# Reading a Minibinder Interface, One Substitution at a Time

The target is the antitoxin SocA-like Panacea domain-containing protein from Corynebacterium lowii.

Target sequence: MDRRVSAVDVAAYIEGMVSLDEGGAMKIQKLTYYAQAWSLAWRGIPLFDDEVQAWRDGPVVPNLYRENKYKRVNGKLAAASRDLSDVQKAVVEAVVDFYGDFSAQELSDRTHKEEPWQRARRGLKQEERGREVITVKEMRNFYMKQALMEERRSVPSAPSETLSSADVAKVEEVGRQQAKKWAATLEWLKDK

Starting minibinder sequence: MTEEEEEKLDKMLDAYLESKKVYEDVRIFFSNRKRDEEDREISKIAGEVFSEIKKELKEFIKSL

A model of the two together, with the target as the first chain:
């Protein structure tokens, strides 16, 4: 039951949590990007399979752009709205807690200073249009490094996790095997 | 960063995520149960693995 939702599902959840004044379309794009990025950093699992591209004004999910622009009903995103799981909600809430008070322009400026956008924009001037993909690998690697190396106040705080009953049975068996296996890994790491 | 360094970073990040998940799950599982010596040893090893992988990863990142 922990299937990925769409970027539009994530954006709809964010829309209920923040004020989207002028620049709201750009702001929701950046918050949706950061939700994906930090899900990868904290869990190693993307929230959605929708592609992220490095546009001039920062990362954009093109499918969300099209849905937001052309398919709103009564001022709301009209795409199929799958409810996020509690874990997925916790990720989005932590991201919005940290980023939600930034303006759309501040978020855009922030993404311009970060490697995932910069690497996808290699060879382009700042004003040039580009649609290069920001890969899942690039997002995971950069934001995991940020989570590890930056002071707590400079990055969002990861949500607490809770163990499900199904995970308990798996954890008992996996824990015994992995703990013994990882002892050998410690020796390997020390040889660097 | 070289291609070799990128590949090593990828592997260390994977190890970090896996060790973190194992350690957190082990902590929760054994916190509410009677434990024997094996359970205490498993918890100890999981914590040591996570802590050492995190330390080595941070040192490797700093070296880049």
């Amino acid at each position: 039951m922990d299937r990925r939702v769409s970027a539009v599902d994530v954006a709809a959840y964010i829309e209920g949590m923040v004020s989207l004044d002028e620049g709201g379309a750009m702001k929701i794009q950046k918050l949706t990007y950061y939700a994906q990025a930090w899900s990868l950093a904290w869990r190693g699992i993307p929230l959605f399979d929708d592609e992220v591209q490095a546009w001039r004004d920062g990362p954009v999910v093109p499918n969300l752009y099209r849905e937001n622009k052309y398919k709103r009903v009564n001022g709301k995103l009209a795409a199929a709205s799958r409810d996020l799981s509690d874990v997925q909600k916790a990720v989005v809430e932590a991201v919005v807690d940290f980023y939600g008070d930034f303006s759309a322009q501040e978020l855009s400026d922030r993404t311009h200073k970060e490697e995932p956008w910069q690497r996808a924009r290699r060879g382009l001037k700042q004003e040039e249009r580009g649609r290069e993909v920001i890969t899942v690998k690039e997002m995971r690697n950069f934001y995991m490094k940020q989570a590890l190396m930056e002071e707590r106040r400079s990055v969002p705080s990861a949500p607490s996790e809770t163990l499900s009953s199904a995970d308990v049975a798996k954890v008992e068996e996996v824990g015994r095997q992995q703990a013994k296996k990882w002892a050998a890994t410690l020796e390997w790491l020390k040889d660097k | 960063m070289t291609e070799e360094e990128e590949e090593k970073l990828d592997k260390m990040l994977d190890a970090y995520l896996e060790s973190k998940k194992v350690y957190e799950d082990v902590r929760i599982f054994f916190s509410n149960r009677k434990r024997d010596e094996e359970d205490r040893e498993i918890s100890k090893i999981a914590g040591e693995v996570f802590s050492e992988i995190k330390k080595e990863l941070k040192e490797f990142i700093k070296s880049l």

Structures and binding changes alike are computed, not measured: a model scores each predicted interface, and whether any of these designs really binds is unknown.

## Lysine 8 to tyrosine, with phenylalanine 29 to arginine

What happens when both ends of the binder's first helix change, lysine 8 to tyrosine and phenylalanine 29 to arginine?

Prediction: the double variant ranks lower than the starting design, which stays the baseline. In that design, binder Phe29 rests against target Val168, Val171 and Glu172, while binder Lys8 lies along target Lys192. The new side chains have no reliably modelled placement. A likely factor is that arginine brings charge to a partly greasy patch, but the two substitutions are not separated.

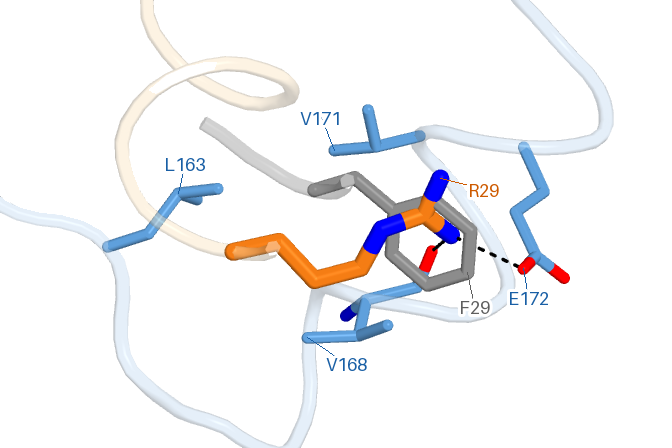
Close-up of phenylalanine 29 to arginine, with the old side chain gray, the new one orange and target residues Leu163, Val168, Val171 and Glu172 blue. Only one of the repeated predictions is pictured each time, with dashes for its possible hydrogen bonds; the text follows the consensus of the predictions, so the two can differ.

## Methionine 12 to aspartate, with isoleucine 61 to histidine

Can the binder accept more polar side chains at position 12 in the first helix and position 61 in the second?

Prediction: this pair is expected to reduce affinity strongly, so the baseline is unchanged. Binder Ile61 packs against target Lys145 and Met149; binder Met12 only grazes target Leu189. The model gives no dependable view of the replacements. Both substitutions remove greasy surface, which may be the cost, though neither can be blamed alone.

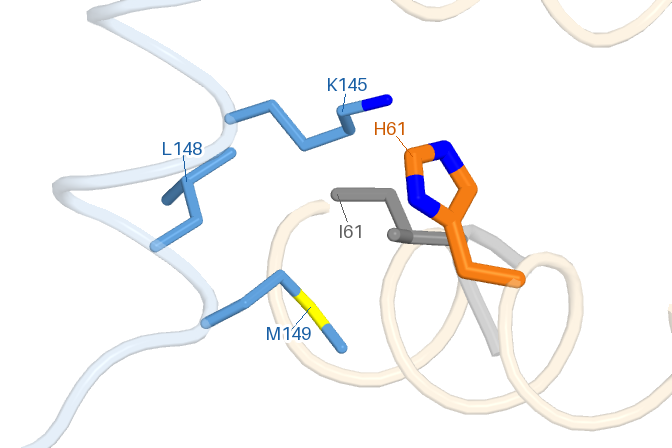
Close-up of isoleucine 61 to histidine, with target residues Lys145, Leu148 and Met149.

## Leucine 17 to valine, with aspartate 39 to glutamate

These are two conservative substitutions, leucine 17 to valine in the first helix and aspartate 39 to glutamate in the second. Does keeping the chemical class keep the binding?

Prediction: not fully; the variant ranks lower and the starting design remains the baseline. There, binder Leu17 touches target Met144, and binder Asp39 forms a salt bridge with target Arg176. Valine is shorter than leucine and may fill less space beside Met144. Glutamate keeps the negative charge, but its modelled position is too uncertain to interpret.

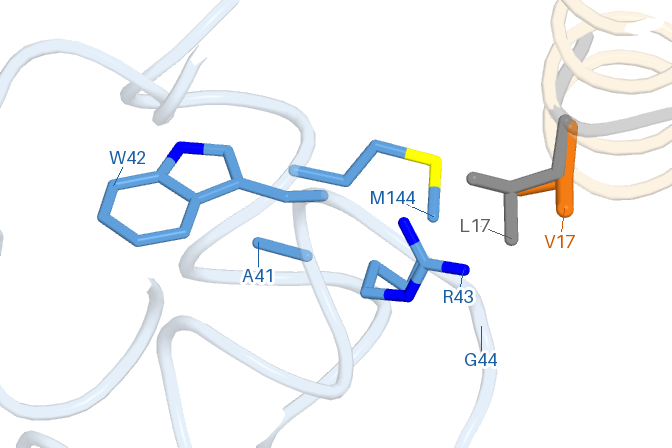
Close-up of leucine 17 to valine, with target residues Ala41, Trp42, Arg43, Gly44 and Met144.

## Leucine 9 to tyrosine, with valine 49 to aspartate

What if leucine 9 in the first helix becomes tyrosine while valine 49 in the second becomes aspartate?

Prediction: affinity is expected to fall, and the baseline does not move. Binder Val49 sits against target Trp182 and Leu186, a greasy surface, whereas binder Leu9 makes only marginal contact with target Lys145. A negative charge beside Trp182 and Leu186 is a plausible penalty. The tyrosine's share is unknown, since neither new side chain is placed reliably.

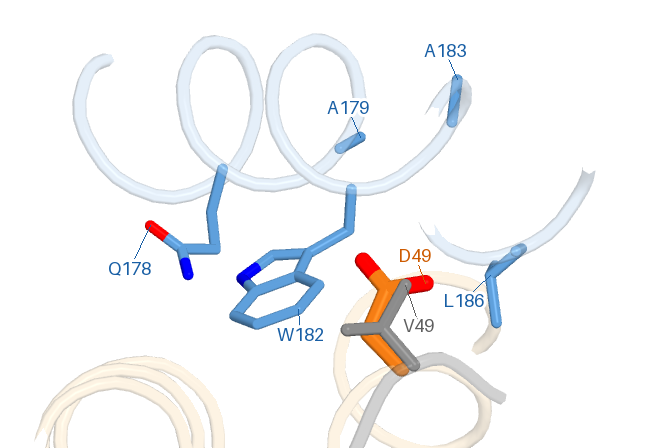
Close-up of valine 49 to aspartate, with target residues Gln178, Ala179, Trp182, Ala183 and Leu186.

## Aspartate 25 to isoleucine, with aspartate 39 to asparagine

Two negative charges disappear here: aspartate 25 becomes isoleucine in the first helix, and aspartate 39 becomes asparagine in the second. Is that a gain or a loss?

Prediction: a gain. The variant ranks higher and becomes the new baseline. Binder Asp25 had hardly met target Leu163 and Val171; Ile25 packs on both and on Val174. Asn39 gives up the salt bridge with target Arg176 and finds no steady replacement. The binder also shifts, bringing Lys21 into a salt bridge with target Asp167 and Glu24 into a hydrogen bond with target Thr162. Greasy contact at position 25 probably helps, but the pair is tested only together.

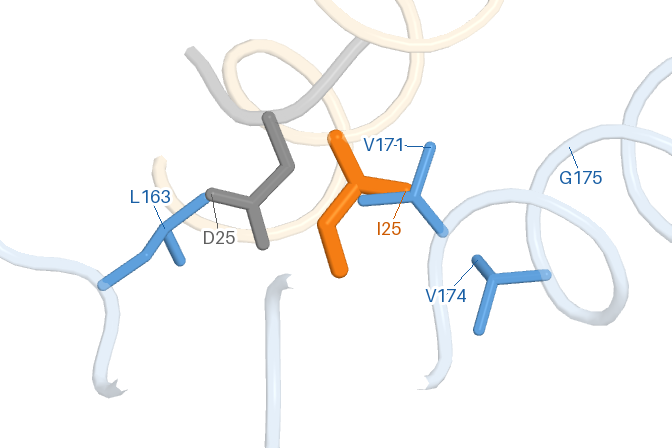
Close-up of aspartate 25 to isoleucine, with target residues Leu163, Val171, Val174 and Gly175.

## Tyrosine 16 to valine, with isoleucine 28 to valine

Working from the new baseline, can two first-helix residues be trimmed, tyrosine 16 to valine and isoleucine 28 to valine?

Prediction: trimming both ranks lower, so the Ile25/Asn39 design stays the baseline. Binder Tyr16 spans target Met144 and Leu148; Val16 keeps only Met144. Val28 holds the contact with target Val171 and adds Leu163, so its own contacts do not look poorer. The lost reach at position 16 may matter, but the result belongs to the pair.

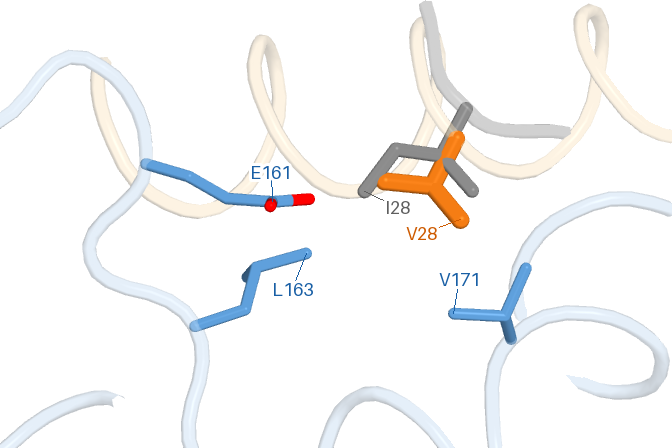
Close-up of isoleucine 28 to valine, with target residues Glu161, Leu163 and Val171.

## Lysine 54 to tryptophan

Does a large aromatic side chain serve better than lysine at position 54 of the second helix?

Prediction: no, this single substitution is expected to reduce affinity, and the baseline is kept. Binder Lys54 packs along target Leu148, but Trp54 only skims it, and binder Leu9 loses its contact with target Lys145. The extra bulk apparently does not turn into useful contact here.

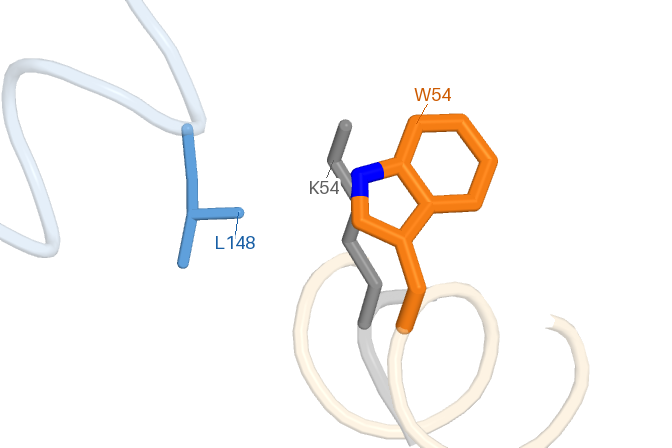
Close-up of lysine 54 to tryptophan, with target residue Leu148.

## Isoleucine 25 to tyrosine

Position 25 now holds isoleucine. Would tyrosine, larger and aromatic, improve on it?

Prediction: affinity is expected to stay about the same, and the isoleucine version is retained. Binder Tyr25 keeps target Leu163, Val171 and Val174 and adds Asp167. Meanwhile binder Lys21 loses its salt bridge with Asp167, and binder Ile42 gains contact with target Gly175 and Arg176. These gains and losses may roughly cancel.

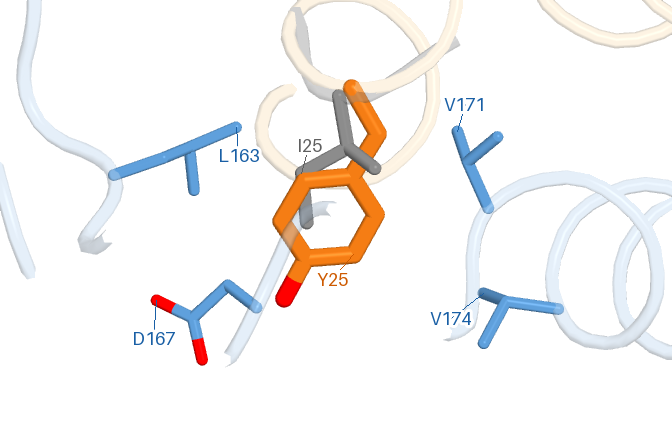
Close-up of isoleucine 25 to tyrosine, the old binder laid onto the new placement, with target residues Leu163, Asp167, Val171 and Val174.

## Leucine 9 to phenylalanine, with phenylalanine 29 to methionine

If position 9 gains an aromatic ring and position 29 loses one, how does the first helix fare?

Prediction: the exchange ranks lower, leaving the baseline in place. Phe9 extends its contact from target Lys145 to Asn141 as well. Met29, however, keeps only target Val171, where binder Phe29 also covers Glu172 and Gly175. Loss of the broad aromatic surface at 29 is a reasonable suspect, though the effects are not separated.

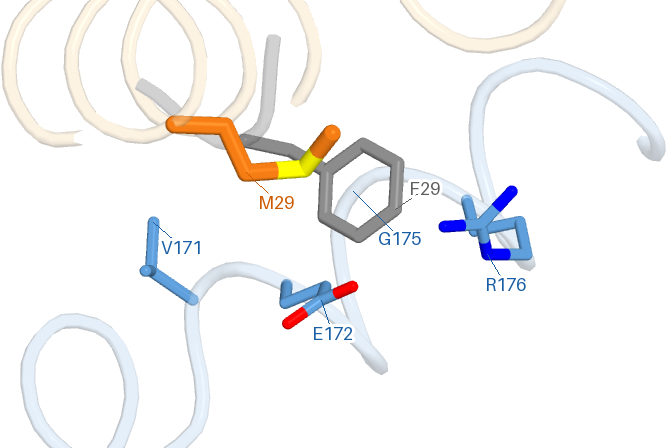
Close-up of phenylalanine 29 to methionine, with target residues Val171, Glu172, Gly175 and Arg176.

## Leucine 17 to tryptophan, with lysine 21 to histidine

What if leucine 17 grows into tryptophan while lysine 21, one turn along the same helix, becomes histidine?

Prediction: affinity is expected to drop, and the baseline holds. Trp17 does reach more of the target, adding Arg43 and Gly44 to Met144. But binder Lys21 had a salt bridge with target Asp167, and His21 barely meets that residue. Losing this charge pairing may outweigh the added aromatic contact; the pair cannot show it for certain.

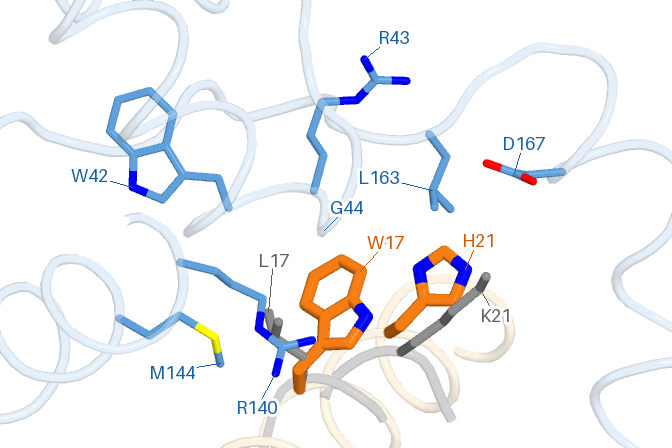
Close-up of leucine 17 to tryptophan and lysine 21 to histidine, with target residues Trp42, Arg43, Gly44, Arg140, Met144, Leu163 and Asp167.

## Alanine 15 to glutamate

Alanine 15 sits in the first helix. What does exchanging it for charged glutamate do?

Prediction: the variant ranks higher and is carried forward as the new baseline. Yet neither Ala15 nor Glu15 has a steady contact with the target. The only recorded gain is elsewhere, where binder Ile42 now packs on target Ala183. The contacts therefore do not explain how position 15 helps.

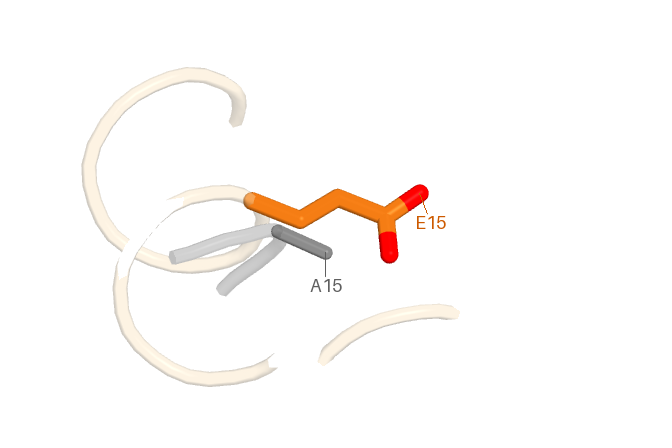
Close-up of alanine 15 to glutamate, where no target residue is close enough to be drawn.

## Glutamate 6 to aspartate, with valine 22 to phenylalanine

Can a shorter acid at position 6 and a larger greasy residue at position 22 improve the first helix together?

Prediction: together they are expected to reduce affinity, so the Glu15 design remains the baseline. Asp6 forms a salt bridge with target Lys137, but binder Asp10 loses its own to the same lysine. Phe22 extends from target Gln178 to Gly175, Ala179 and Trp182, while binder Val26 and Ile28 lose contacts. The bulkier residue may disturb its neighbors, although this pair does not isolate it.

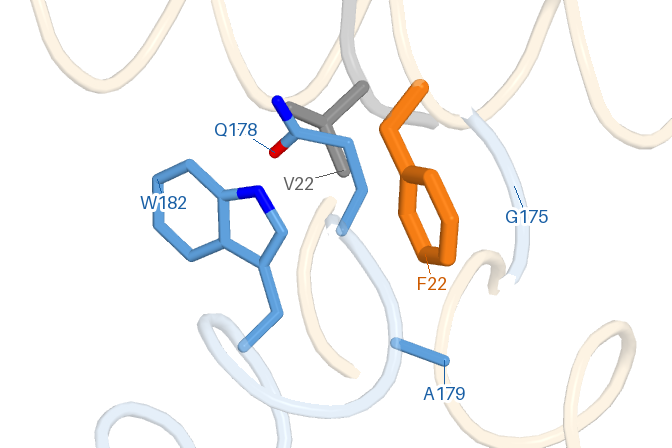
Close-up of valine 22 to phenylalanine, with target residues Gly175, Gln178, Ala179 and Trp182.

## Serine 19 to alanine, with isoleucine 45 to leucine

What follows from serine 19 to alanine in the first helix and isoleucine 45 to leucine in the second?

Prediction: affinity is expected to improve, and this variant becomes the new baseline. Binder Leu45 keeps target Trp182 and Leu186 and adds Thr185 and Leu189. Position 19 has no steady target contact before or after. The fuller greasy contact at 45 is the likelier source of the gain, but the alanine may contribute. The salt bridge from binder Lys21 to target Asp167 is lost along the way.

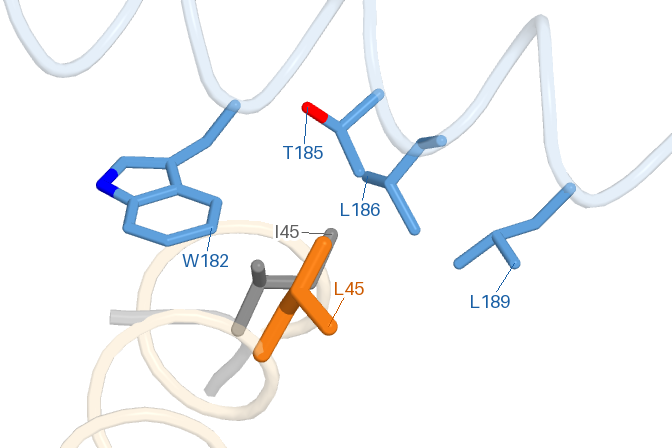
Close-up of isoleucine 45 to leucine, with target residues Trp182, Thr185, Leu186 and Leu189.

## Valine 22 to phenylalanine, with arginine 27 to lysine

Does phenylalanine 22 fare differently on the new baseline, with arginine 27 changed to lysine?

Prediction: the variant ranks lower, and the Ala19/Leu45 design stays. Phe22 adds target Ala179 and Trp182, and binder Glu18 gains a salt bridge with target Lys181. Against this, binder Asp10 loses its salt bridge with target Lys137, and Val26 and Ile28 each lose a contact. Position 27 touches nothing steadily in either form.

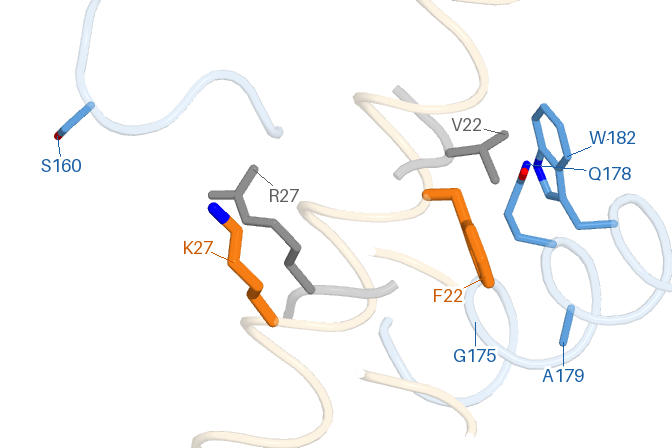
Close-up of valine 22 to phenylalanine and arginine 27 to lysine, with target residues Ser160, Gly175, Gln178, Ala179 and Trp182.

## Valine 22 to phenylalanine, alone

With no partner substitution, what does phenylalanine 22 do?

Prediction: it is expected to reduce affinity by itself, and valine is kept in the baseline. Phe22 again adds target Ala179 and Trp182 to Gln178. Binder Val26 loses Gln178, however, and binder Ile28 loses target Val171. The larger ring seems to gain contact at its neighbors' expense.

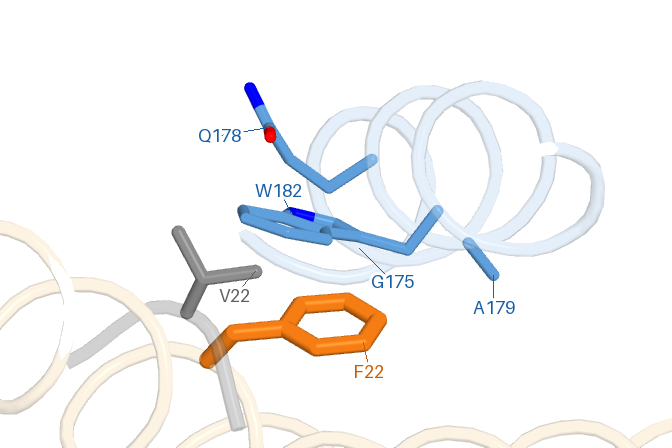
Close-up of valine 22 to phenylalanine, with target residues Gly175, Gln178, Ala179 and Trp182.

## Valine 22 to phenylalanine, with isoleucine 28 to alanine

If bulk at position 22 crowds the helix, does shrinking isoleucine 28 to alanine make room?

Prediction: the combination ranks far lower, and the baseline is untouched. The binder shifts. Phe22 meets target Gln178 and Trp182, and Ala28 exchanges target Val171 for Leu163. Binder Ile25, Val26 and Phe29 each lose a contact. Smaller greasy surface at 28 may add to the cost of Phe22.

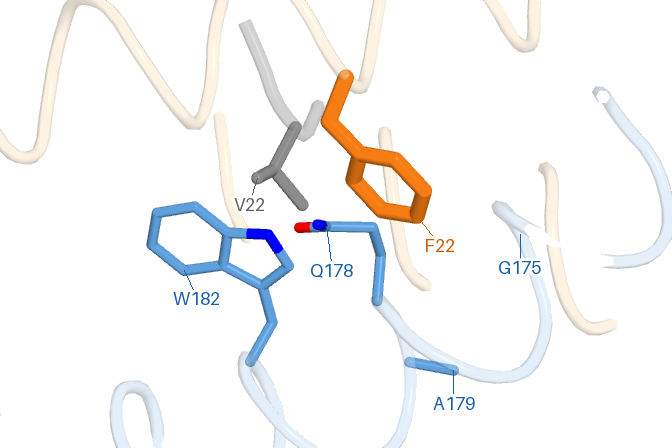
Close-up of valine 22 to phenylalanine, with target residues Gly175, Gln178, Ala179 and Trp182.

## Isoleucine 28 to alanine, alone

How much does isoleucine 28 matter when it alone is cut back to alanine?

Prediction: a great deal; affinity is expected to fall sharply, and isoleucine stays. Ala28 touches target Leu163 instead of Val171, and binder Leu45 loses target Leu189. Alanine offers much less greasy surface, a probable reason for the drop, even though binder Phe29 picks up Val171.

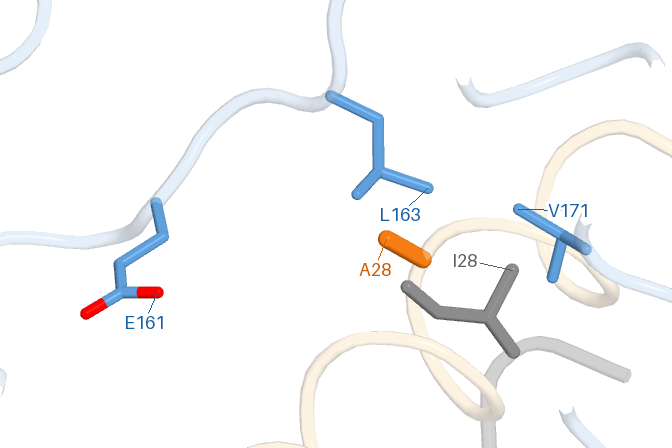
Close-up of isoleucine 28 to alanine, with target residues Glu161, Leu163 and Val171.

## Aspartate 14 to asparagine, with isoleucine 25 to valine

Can aspartate 14 lose its charge and isoleucine 25 a little of its size?

Prediction: the double variant ranks far lower, and the baseline stands. Binder Asp14 has a salt bridge with target Arg140; Asn14 keeps only a hydrogen bond. Val25 retains target Val171 but drops Leu163 and Val174. Lost charge pairing and lost greasy contact could both contribute, in unknown shares.

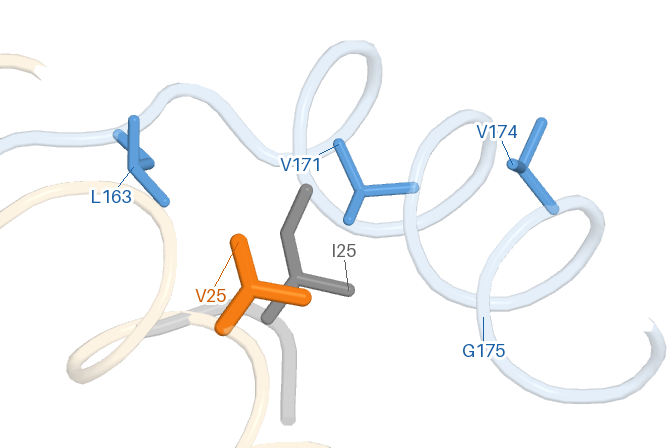
Close-up of isoleucine 25 to valine, with target residues Leu163, Val171, Val174 and Gly175.

## The final design

The best design is the last baseline, carrying Glu15, Ala19, Ile25, Asn39 and Leu45. It ranks far higher than the starting design.

Final minibinder sequence: MTEEEEEKLDKMLDEYLEAKKVYEIVRIFFSNRKRDEENREISKLAGEVFSEIKKELKEFIKSL

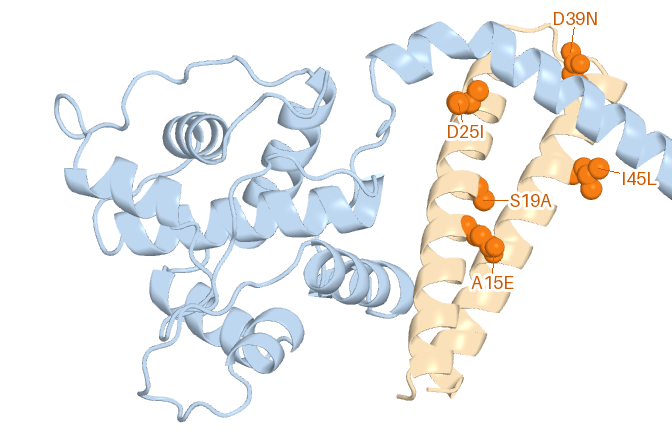
The whole final complex, with the target pale blue, the binder pale orange and the side chains that differ from the start shown as orange spheres.

## What this target wants from a binder

The predictions favor a greasy first-helix face against target Leu163, Val171 and Val174. Position 25 suits isoleucine, with tyrosine about equal; valine looks risky, though it is tested only beside another change. Position 28 favors isoleucine, and alanine there is costly on its own. Position 29 appears to prefer phenylalanine, while position 22 favors valine over phenylalanine despite the latter's extra contacts.

On the second helix, leucine at 45 and valine at 49 suit the surface around target Trp182 and Leu186, and isoleucine at 61 suits Lys145 and Met149. The evidence at all three comes from paired changes. Lysine at 54 is favored over tryptophan.

Acids at binder positions 10 and 14 match the positive charges of target Lys137 and Arg140, so keeping them is sensible, though no variant isolates either. Glutamate at 15 is favored for reasons the contacts do not show.

What to avoid, on these predictions, is charge placed against the greasy patches, trimming that uncovers them, and bulk that displaces neighboring side chains. More contacts at one position do not guarantee a better predicted interface.